# A two-helix minibinder against riboflavin synthase

The target is bacterial riboflavin synthase, which catalyses the last step of vitamin B2 synthesis. The site spans helices, strands and loops, mixing hydrophobic side chains with charged ones.

Target sequence: MYTGITKGLFQVIHVDKKPFLITYTVDLNENLVHQLGVGDSVSVDGVCQTVVAREGHKVTFQAGKETLLKTTLCDLFEGRMVSIERSFRFGDENGGHELAGHIFETGTVVGEKSSGDKRDLSNLNLTIQCTPHCLKYIFEKGFIGVDGSSLTVGQVDREQSTFEVHLIPETLRLTNFGNKQLGDRVNIEIDAKNVVIIESLERLIAPLERRIKSLEDAIHEKK

Starting binder, 64 residues: MTENQKYLEQYLERYERLAAYAKAAKPSSDPKDKKRYKKYKRNLKDTGFWIVVLLREEREREKQ

Computed backbone of the complex, before any changes:
């Protein structure tokens, strides 16, 4: 489990790209590799990845078909900066919201607006487009995982199938969000609480919807 | 539609969107647009790679 408070950006130093299998190495630091072993979990741009090898602070992972098709890890290249977070232990503080590292789908940056003075770091609003199916679980003022960062959802536009996130300078320093451009993808993790709420409501409402349709059909067939 | 066909459609749309962004950035002399263009070209190459992988897998499945 992860907090959505990334430990910074780290460089991908090696990539071996094959159909449906990417093996890659990230150059971490001493703090992040402390007691990190093969089999441990690490979030890479919000994607839960298992350590397959480690040499010093160079940590190797593998991404298979489902991960590559559902996330931005298919676009890994040597020199890419990725956000890293280690899985937290039971009893650790959580300053964000609970993240599993399980990506629902990628979203696309379709708008960006910055504000603030030239001397101050700018605030940045990103507009992210995703499918209506994904957006079903996303609500204004709710939480969302984007590239492993726990963010508050701004405006949701269901007609354009977009949502906004507001990024303050401190977040921009620790993440890749300041480097995103139109057409770039992000990894979206929906809030698990929203999944439970929506699916429970749909399960409760489905019998009623079927009954209403039966009554409507009966009314249209009356003479 | 198979799961591969759904991903192939998504990657084709992505390719078309990236191509449009690259076309818009290419003629500009603005250094920001030149940097954006380089990123679009890299992303097009990567997206193209996966389109080919998905097409090959679908073609092999159809031969069964």

The structures and binding effects, however plausible, are computed rather than measured. Each variant is made from the working design, the best so far, initially the starting binder.

## L to R at position 18, V to A at 53, E to K at 57

Binder L18 grazes target G183, V53 rests on target P19 and F20, and E57 touches F20 and pairs with target K65. The mutations compromise predicted affinity.

Binder R18 pairs with target D75, while binder R14 loses that bridge and R17 loses its contacts. A53 gives up P19, and K57 gives up K65. Added positive charge near target K65 and R185 probably hurts. The working design stands.

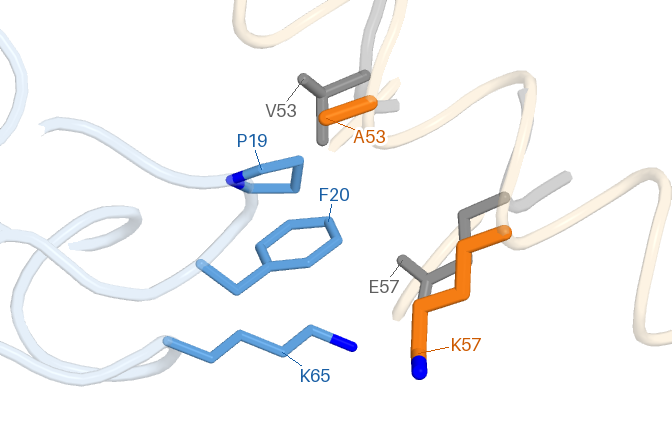
E to K at 57 and V to A at 53 beside target P19, F20 and K65, with old side chains gray, new ones orange and target residues blue. These views use one predicted model apiece and draw its polar contacts as dashes; the text goes by what most predictions agree on, which may be fewer bonds.

## R to W at position 36, K to L at 39, E to D at 57

Binder R36 and K39 lie against target Q181, with K39 also bonding to target N179 and D184. E57 pairs with target K65. The variant's predicted affinity falls sharply.

No reliable binding geometry emerges, so disruption around Q181 is only a guess. Nothing is kept.

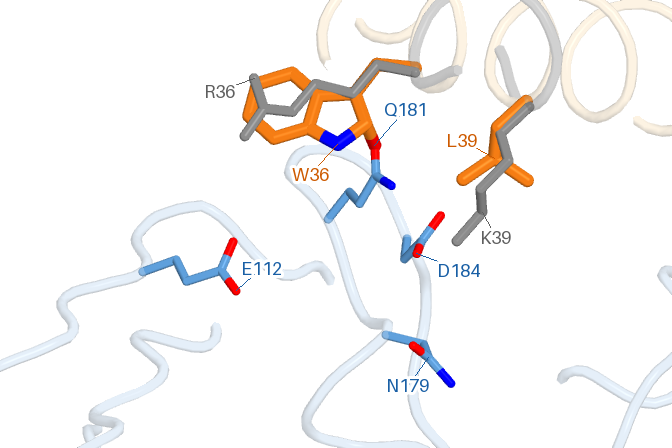
K to L at 39 and R to W at 36, near target N179, Q181 and D184.

## Y to R at position 7, Y to E at 40

Here two binder tyrosines are examined: Y7 lies on target L69, and Y40 on target Q181 and L182, hydrogen bonding to the latter's backbone. Modelled binding is greatly diminished.

The binder cannot be placed with confidence, and the variant is dropped. Charged side chains plausibly substitute poorly for rings covering leucines.

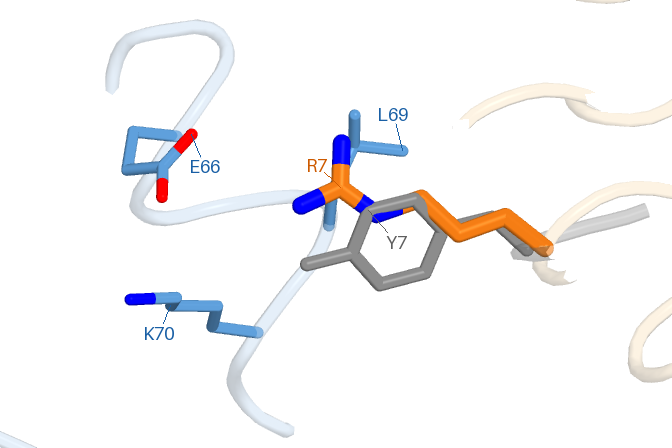
Y to R at 7, near target E66, L69 and K70.

## N to Y at position 4, Y to W at 7, Y to L at 40

Binder N4 hydrogen bonds to target K65, Y7 covers target L69, and Y40 holds target Q181 and L182. The mutations weaken predicted affinity.

Y4 and W7 keep those partners, but L40 only brushes Q181, and binder E57 loses its salt bridge. Losing the grip on L182 may outweigh new contacts with target D184. The working design stays.

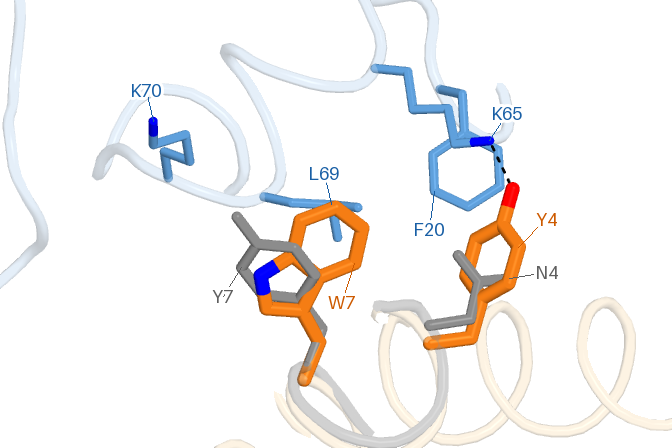
Y to W at 7 and N to Y at 4, near target K65, L69 and K70.

## R to K at position 17, F to Q at 49

Binder R17 contacts target T108 and Q129, while F49 leans on target K17. The variant's computed affinity decreases.

The new lysine keeps only the hydrogen bond to Q129, Q49 finds no lasting partner, and binder W50 loses target K17, P19 and I22. A ring at 49 may help seat its neighbour. Neither mutation is retained.

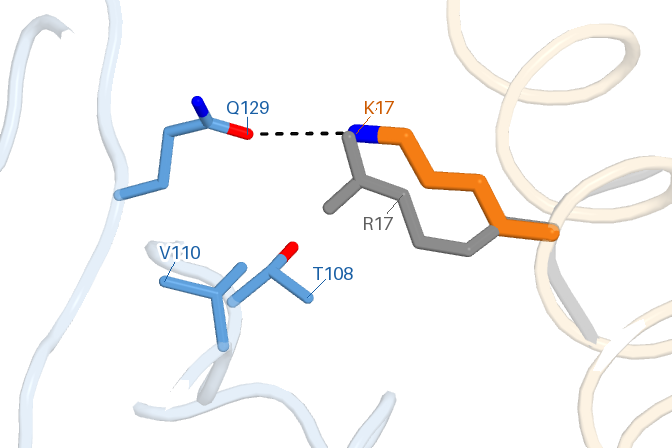
R to K at 17, near target T108, V110 and Q129.

## R to Q at position 36, Y to N at 40, R to F at 42

Here the changes involve binder R36 and Y40, both against target Q181, and R42, against target F77. Predicted binding is much diminished.

With no trustworthy complex, contacts cannot explain the loss, though shorter side chains might leave the Q181 loop uncovered. The variant is set aside.

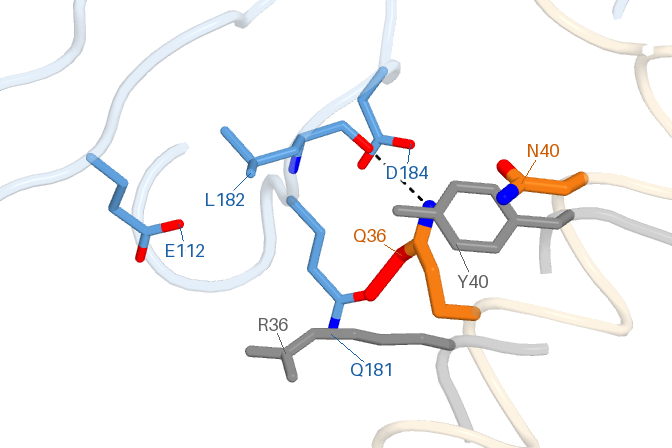
R to Q at 36 and Y to N at 40, near target Q181, L182 and D184.

## Y to L at position 40, R to Y at 42, F to Q at 49

Binder Y40, R42 and F49 meet the target at the Q181 loop, F77 and K17, respectively. The mutations severely compromise predicted affinity.

The binder finds no convincing placement. L40 and Q49 each lost contacts earlier, so weakening both areas together may be too much. None is kept.

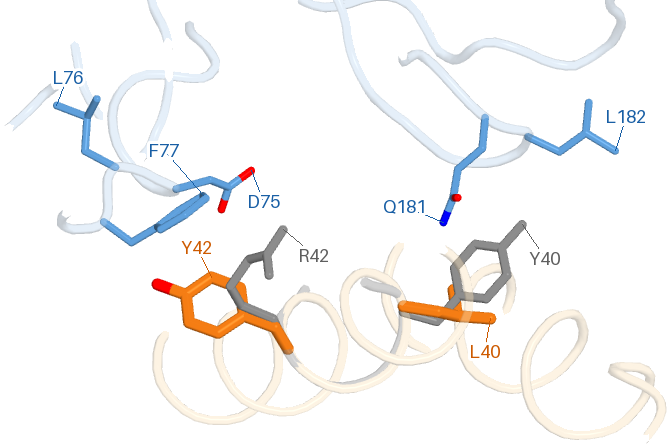
Y to L at 40 and R to Y at 42, overlaid on the working design's pose near target F77, Q181 and L182.

## Y to F at position 21, R to K at 36, L to K at 54

Binder Y21 covers target L182 and G183, R36 meets target Q181, and L54 nestles against target F20 and L69. The variant's expected affinity drops steeply.

Its docking is uncertain, and it is discarded. The least conservative change, lysine at a hydrophobic contact, is the natural suspect, but it is not isolated.

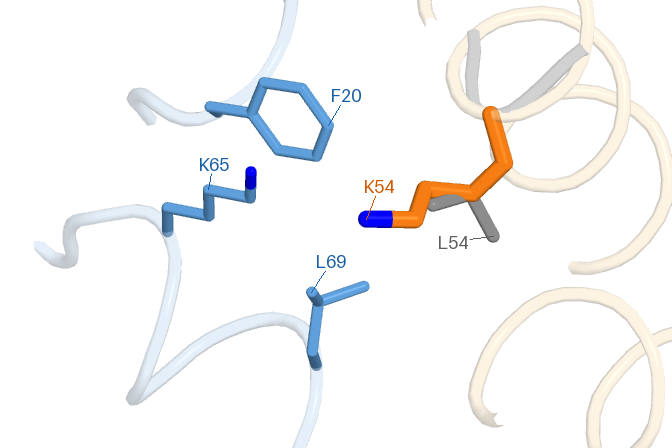
L to K at 54, superimposed on the working design's pose near target F20, K65 and L69.

## N to D at position 4, F to W at 49, W to Y at 50

Binder N4 bonds to target K65, and F49 touches target K17. W50 sits among target K17, P19, F20, I22, L68 and C74, hydrogen bonding to the C74 backbone. Modelled binding is diminished by these changes.

D4 gains a salt bridge to K65 and W49 adds P19, but Y50 retains only packing against F20 and C74. Tyrosine apparently cannot replace the indole's bulk and hydrogen bond, which could mask gains elsewhere. The working design is unchanged.

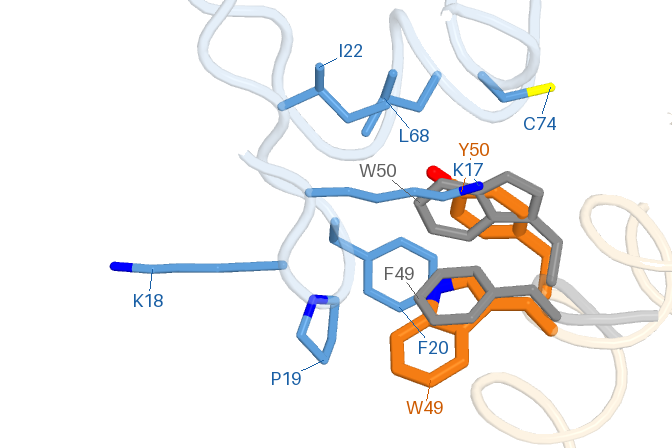
W to Y at 50 and F to W at 49, near target K17, P19, F20 and C74.

## L to I at position 18, D to E at 46, L to Y at 54

Binder L18 skims target G183, D46 pairs with target K17 close to target D75, and L54 contacts target F20 and L69. The variant's predicted affinity decreases greatly.

The new residues keep much the same partners, although binder R14 loses its bridge to D75. Tyrosine may crowd position 54, but the contacts do not explain so large a drop. Nothing carries forward.

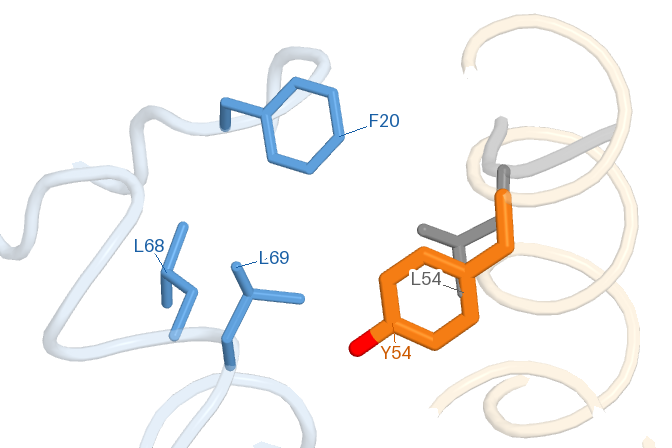
L to Y at 54, near target F20, L68 and L69.

## R to T at position 42, L to A at 54

Here binder R42, on target F77, and L54, on target F20 and L69, are both shortened. Computed binding is strongly diminished.

No dependable complex results, and the pair is rejected. Both replacements may be too short to reach their hydrophobic partners.

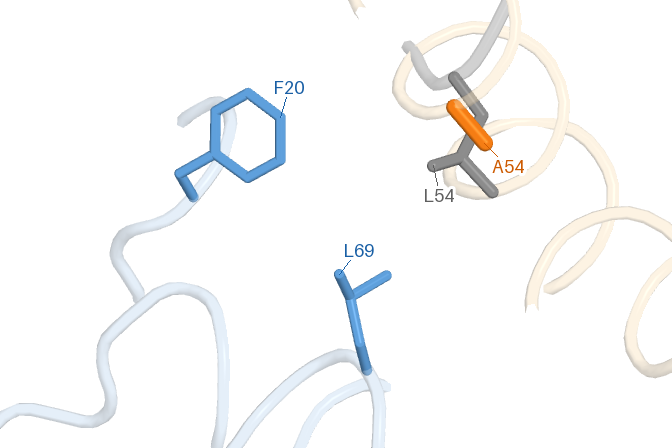
L to A at 54, near target F20 and L69.

## R to S at position 36, Y to M at 40, F to E at 49

Binder R36 and Y40 engage the target's Q181 loop, and F49 lies along target K17. The mutations badly compromise predicted affinity.

The binding mode is unresolved. Removing two aromatic rings and a long arginine probably sacrifices too much packing. The working design remains.

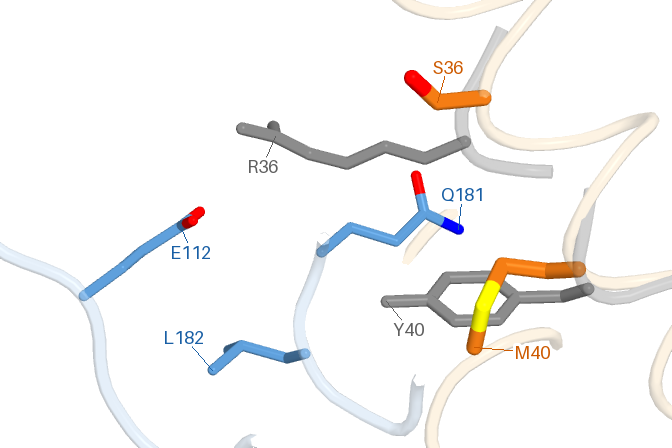
Y to M at 40 and R to S at 36, laid onto the working design's pose near target E112, Q181 and L182.

## D to N at position 46, F to W at 49

Binder D46 forms a salt bridge with target K17 and lies near target D75; F49 also touches K17. The variant's predicted affinity increases.

N46 hydrogen bonds to target K17, D75 and the C74 backbone, while W49 spreads across target K17, K18 and P19. Relieved charge repulsion and broader packing likely outweigh the contacts lost between binder W50 and P19, and between binder L54 and target L69. Neither mutation can be credited alone. This becomes the working design.

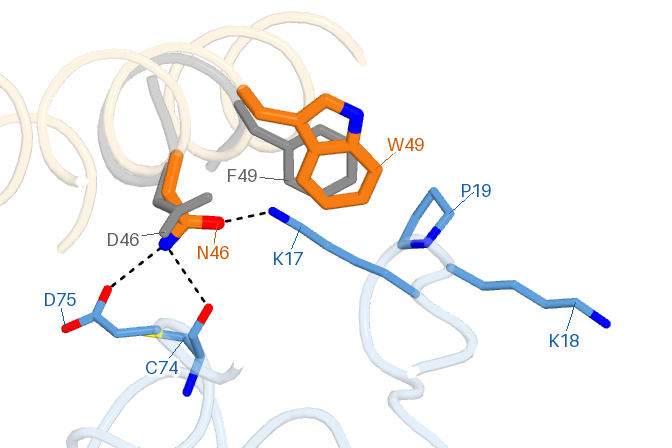
D to N at 46 and F to W at 49, near target K17, K18, P19, C74 and D75.

## R to A at position 14, V to I at 53

Binder R14 pairs with target D75 and lies against target R185; V53 touches target P19 and F20. Predicted binding is diminished by the pair.

A14 makes no persistent contact, whereas I53 keeps valine's partners. The vacancy at 14 seems the likelier cause, despite some new packing elsewhere. Neither is adopted.

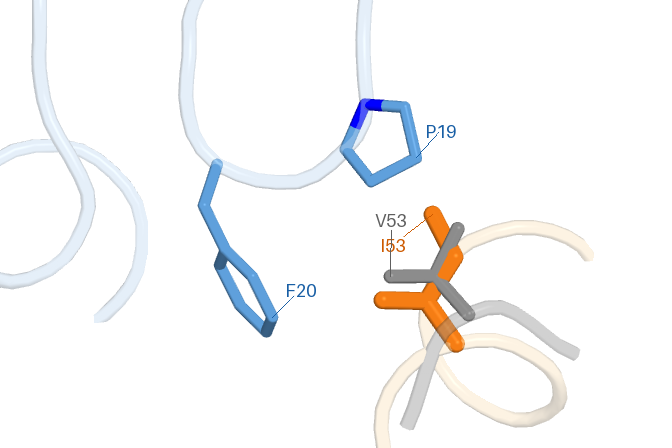
V to I at 53, near target P19 and F20.

## K to E at position 39, E to D at 57

Binder K39 contacts target N179 and Q181 and pairs with target D184; E57 meets target F20 and K65. The mutations essentially spare predicted affinity.

E39 exchanges lysine's contacts for a hydrogen bond to Q181, and D57 keeps both partners. The D184 bridge looks dispensable, and a shorter acid seems adequate at 57. Without a gain, the working design stays.

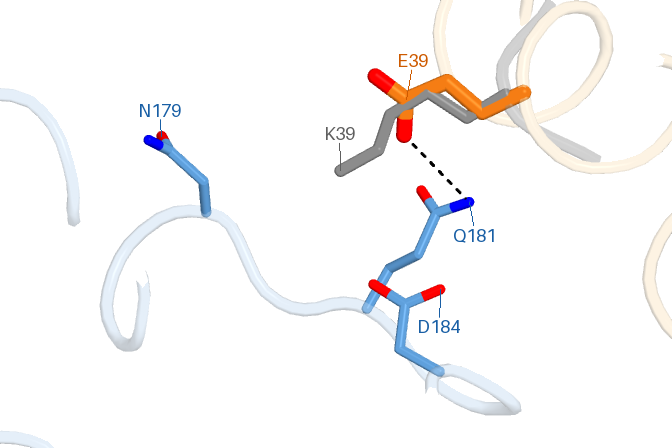
K to E at 39, near target N179, Q181 and D184.

## R to L at position 42, N to V at 46, W to A at 49

Binder R42 rests on target F77, N46 bonds to target K17, C74 and D75, and W49 covers target K17 through P19. The variant's modelled affinity falls steeply.

L42 hardly reaches F77, V46 merely abuts D75, and A49 loses steady contact. Valine's side chain cannot hydrogen bond, and lost packing probably compounds that. All three are discarded.

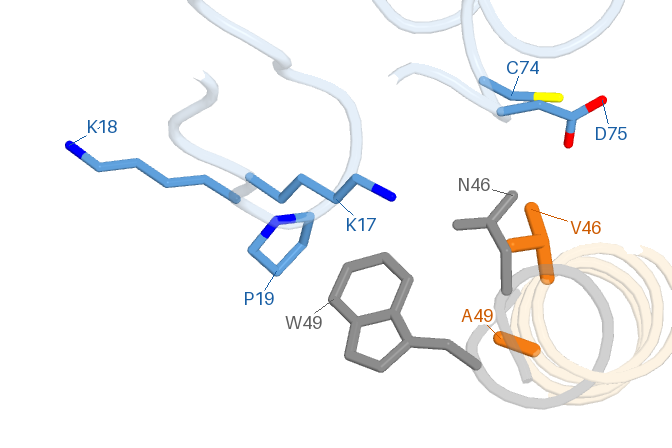
N to V at 46 and W to A at 49, near target K17, P19, C74 and D75.

## K to L at position 35, K to E at 39

Binder K35 has no stable partner, while K39 engages target N179, Q181 and D184. Computed binding is largely unaffected.

L35 stays disengaged and E39 again bonds to Q181, suggesting that 39 accepts either charge. The working design is retained.

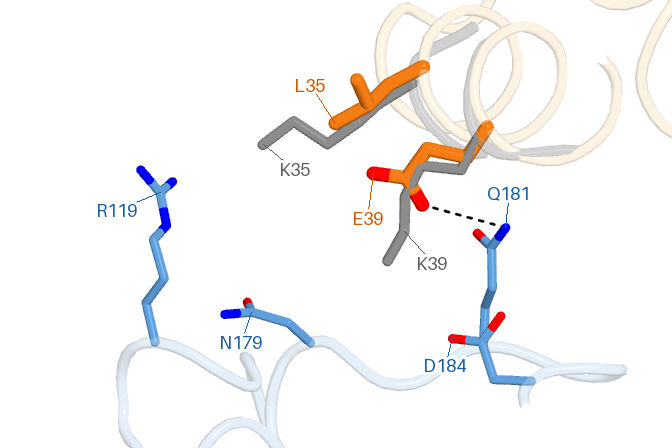
K to E at 39 and K to L at 35, with target R119, N179, Q181 and D184.

## L to R at position 12, R to H at 14, P to K at 27

Binder L12 and P27 make no lasting target contact; R14 pairs with target D75 and touches target R185. The mutations boost predicted affinity.

H14 loses the salt bridge but still lies against R185, and binder Y11 gains contacts with target L69 and the L68 backbone. Mostly neutral histidine may preserve packing without arginine's repulsion. Binder R12 and K27 stay off the target, but could help the fold, for instance by removing a helix proline. All three carry forward.

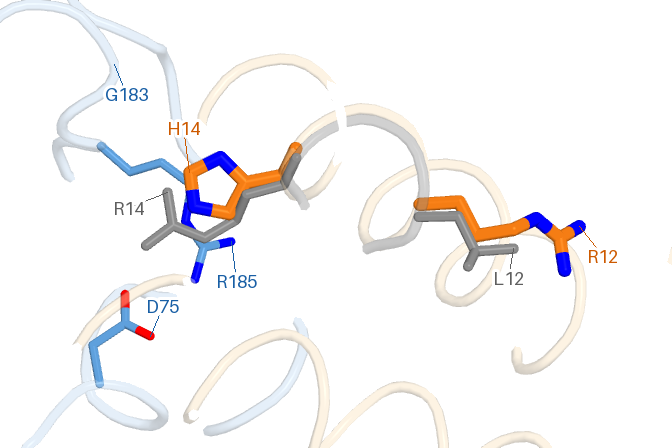
R to H at 14 and L to R at 12, with target D75, G183 and R185.

## What this target wants from a binder

The last variant is the best overall, predicted to bind far better than the start. It carries L to R at position 12, R to H at 14, P to K at 27, D to N at 46 and F to W at 49.

Final sequence: MTENQKYLEQYREHYERLAAYAKAAKKSSDPKDKKRYKKYKRNLKNTGWWIVVLLREEREREKQ

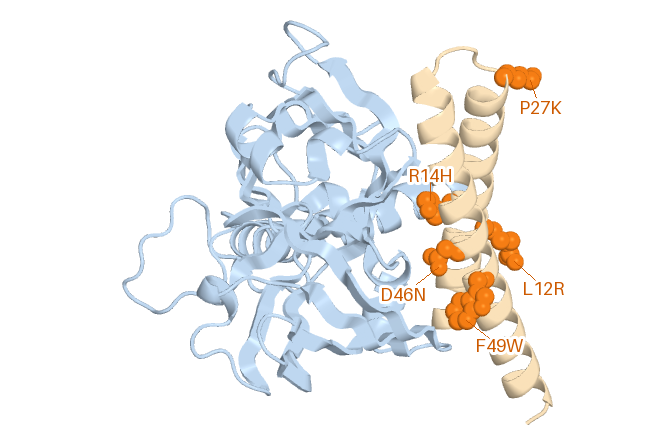
The final complex, with the target pale blue, the binder pale orange and side chains that differ from the start as orange spheres.

Because mutations came in groups, preferences at single positions are inferences. On the binder's second helix, the predictions favor tryptophan at 50, reaching target F20, I22, L68 and C74, beside a broad aromatic at 49 over target K17 through P19. They favor aliphatic packing from V53 and L54; variants with a charged, larger or smaller residue at 54 all fare much worse.

Near mixed target charges, the predictions favor neutral polar side chains: asparagine at 46 between target K17 and D75, and histidine at 14 against target R185. Either acid at 57 suits target K65, while 35 and 39 tolerate the changes tried.

They also favor keeping binder Y7 and Y11 on target L69, R42 on target F77, and Y21, R36 and Y40 around target Q181 and L182. The changes to avoid are shrinking the interface aromatics, putting charge on hydrophobic contacts, and bringing like charges together.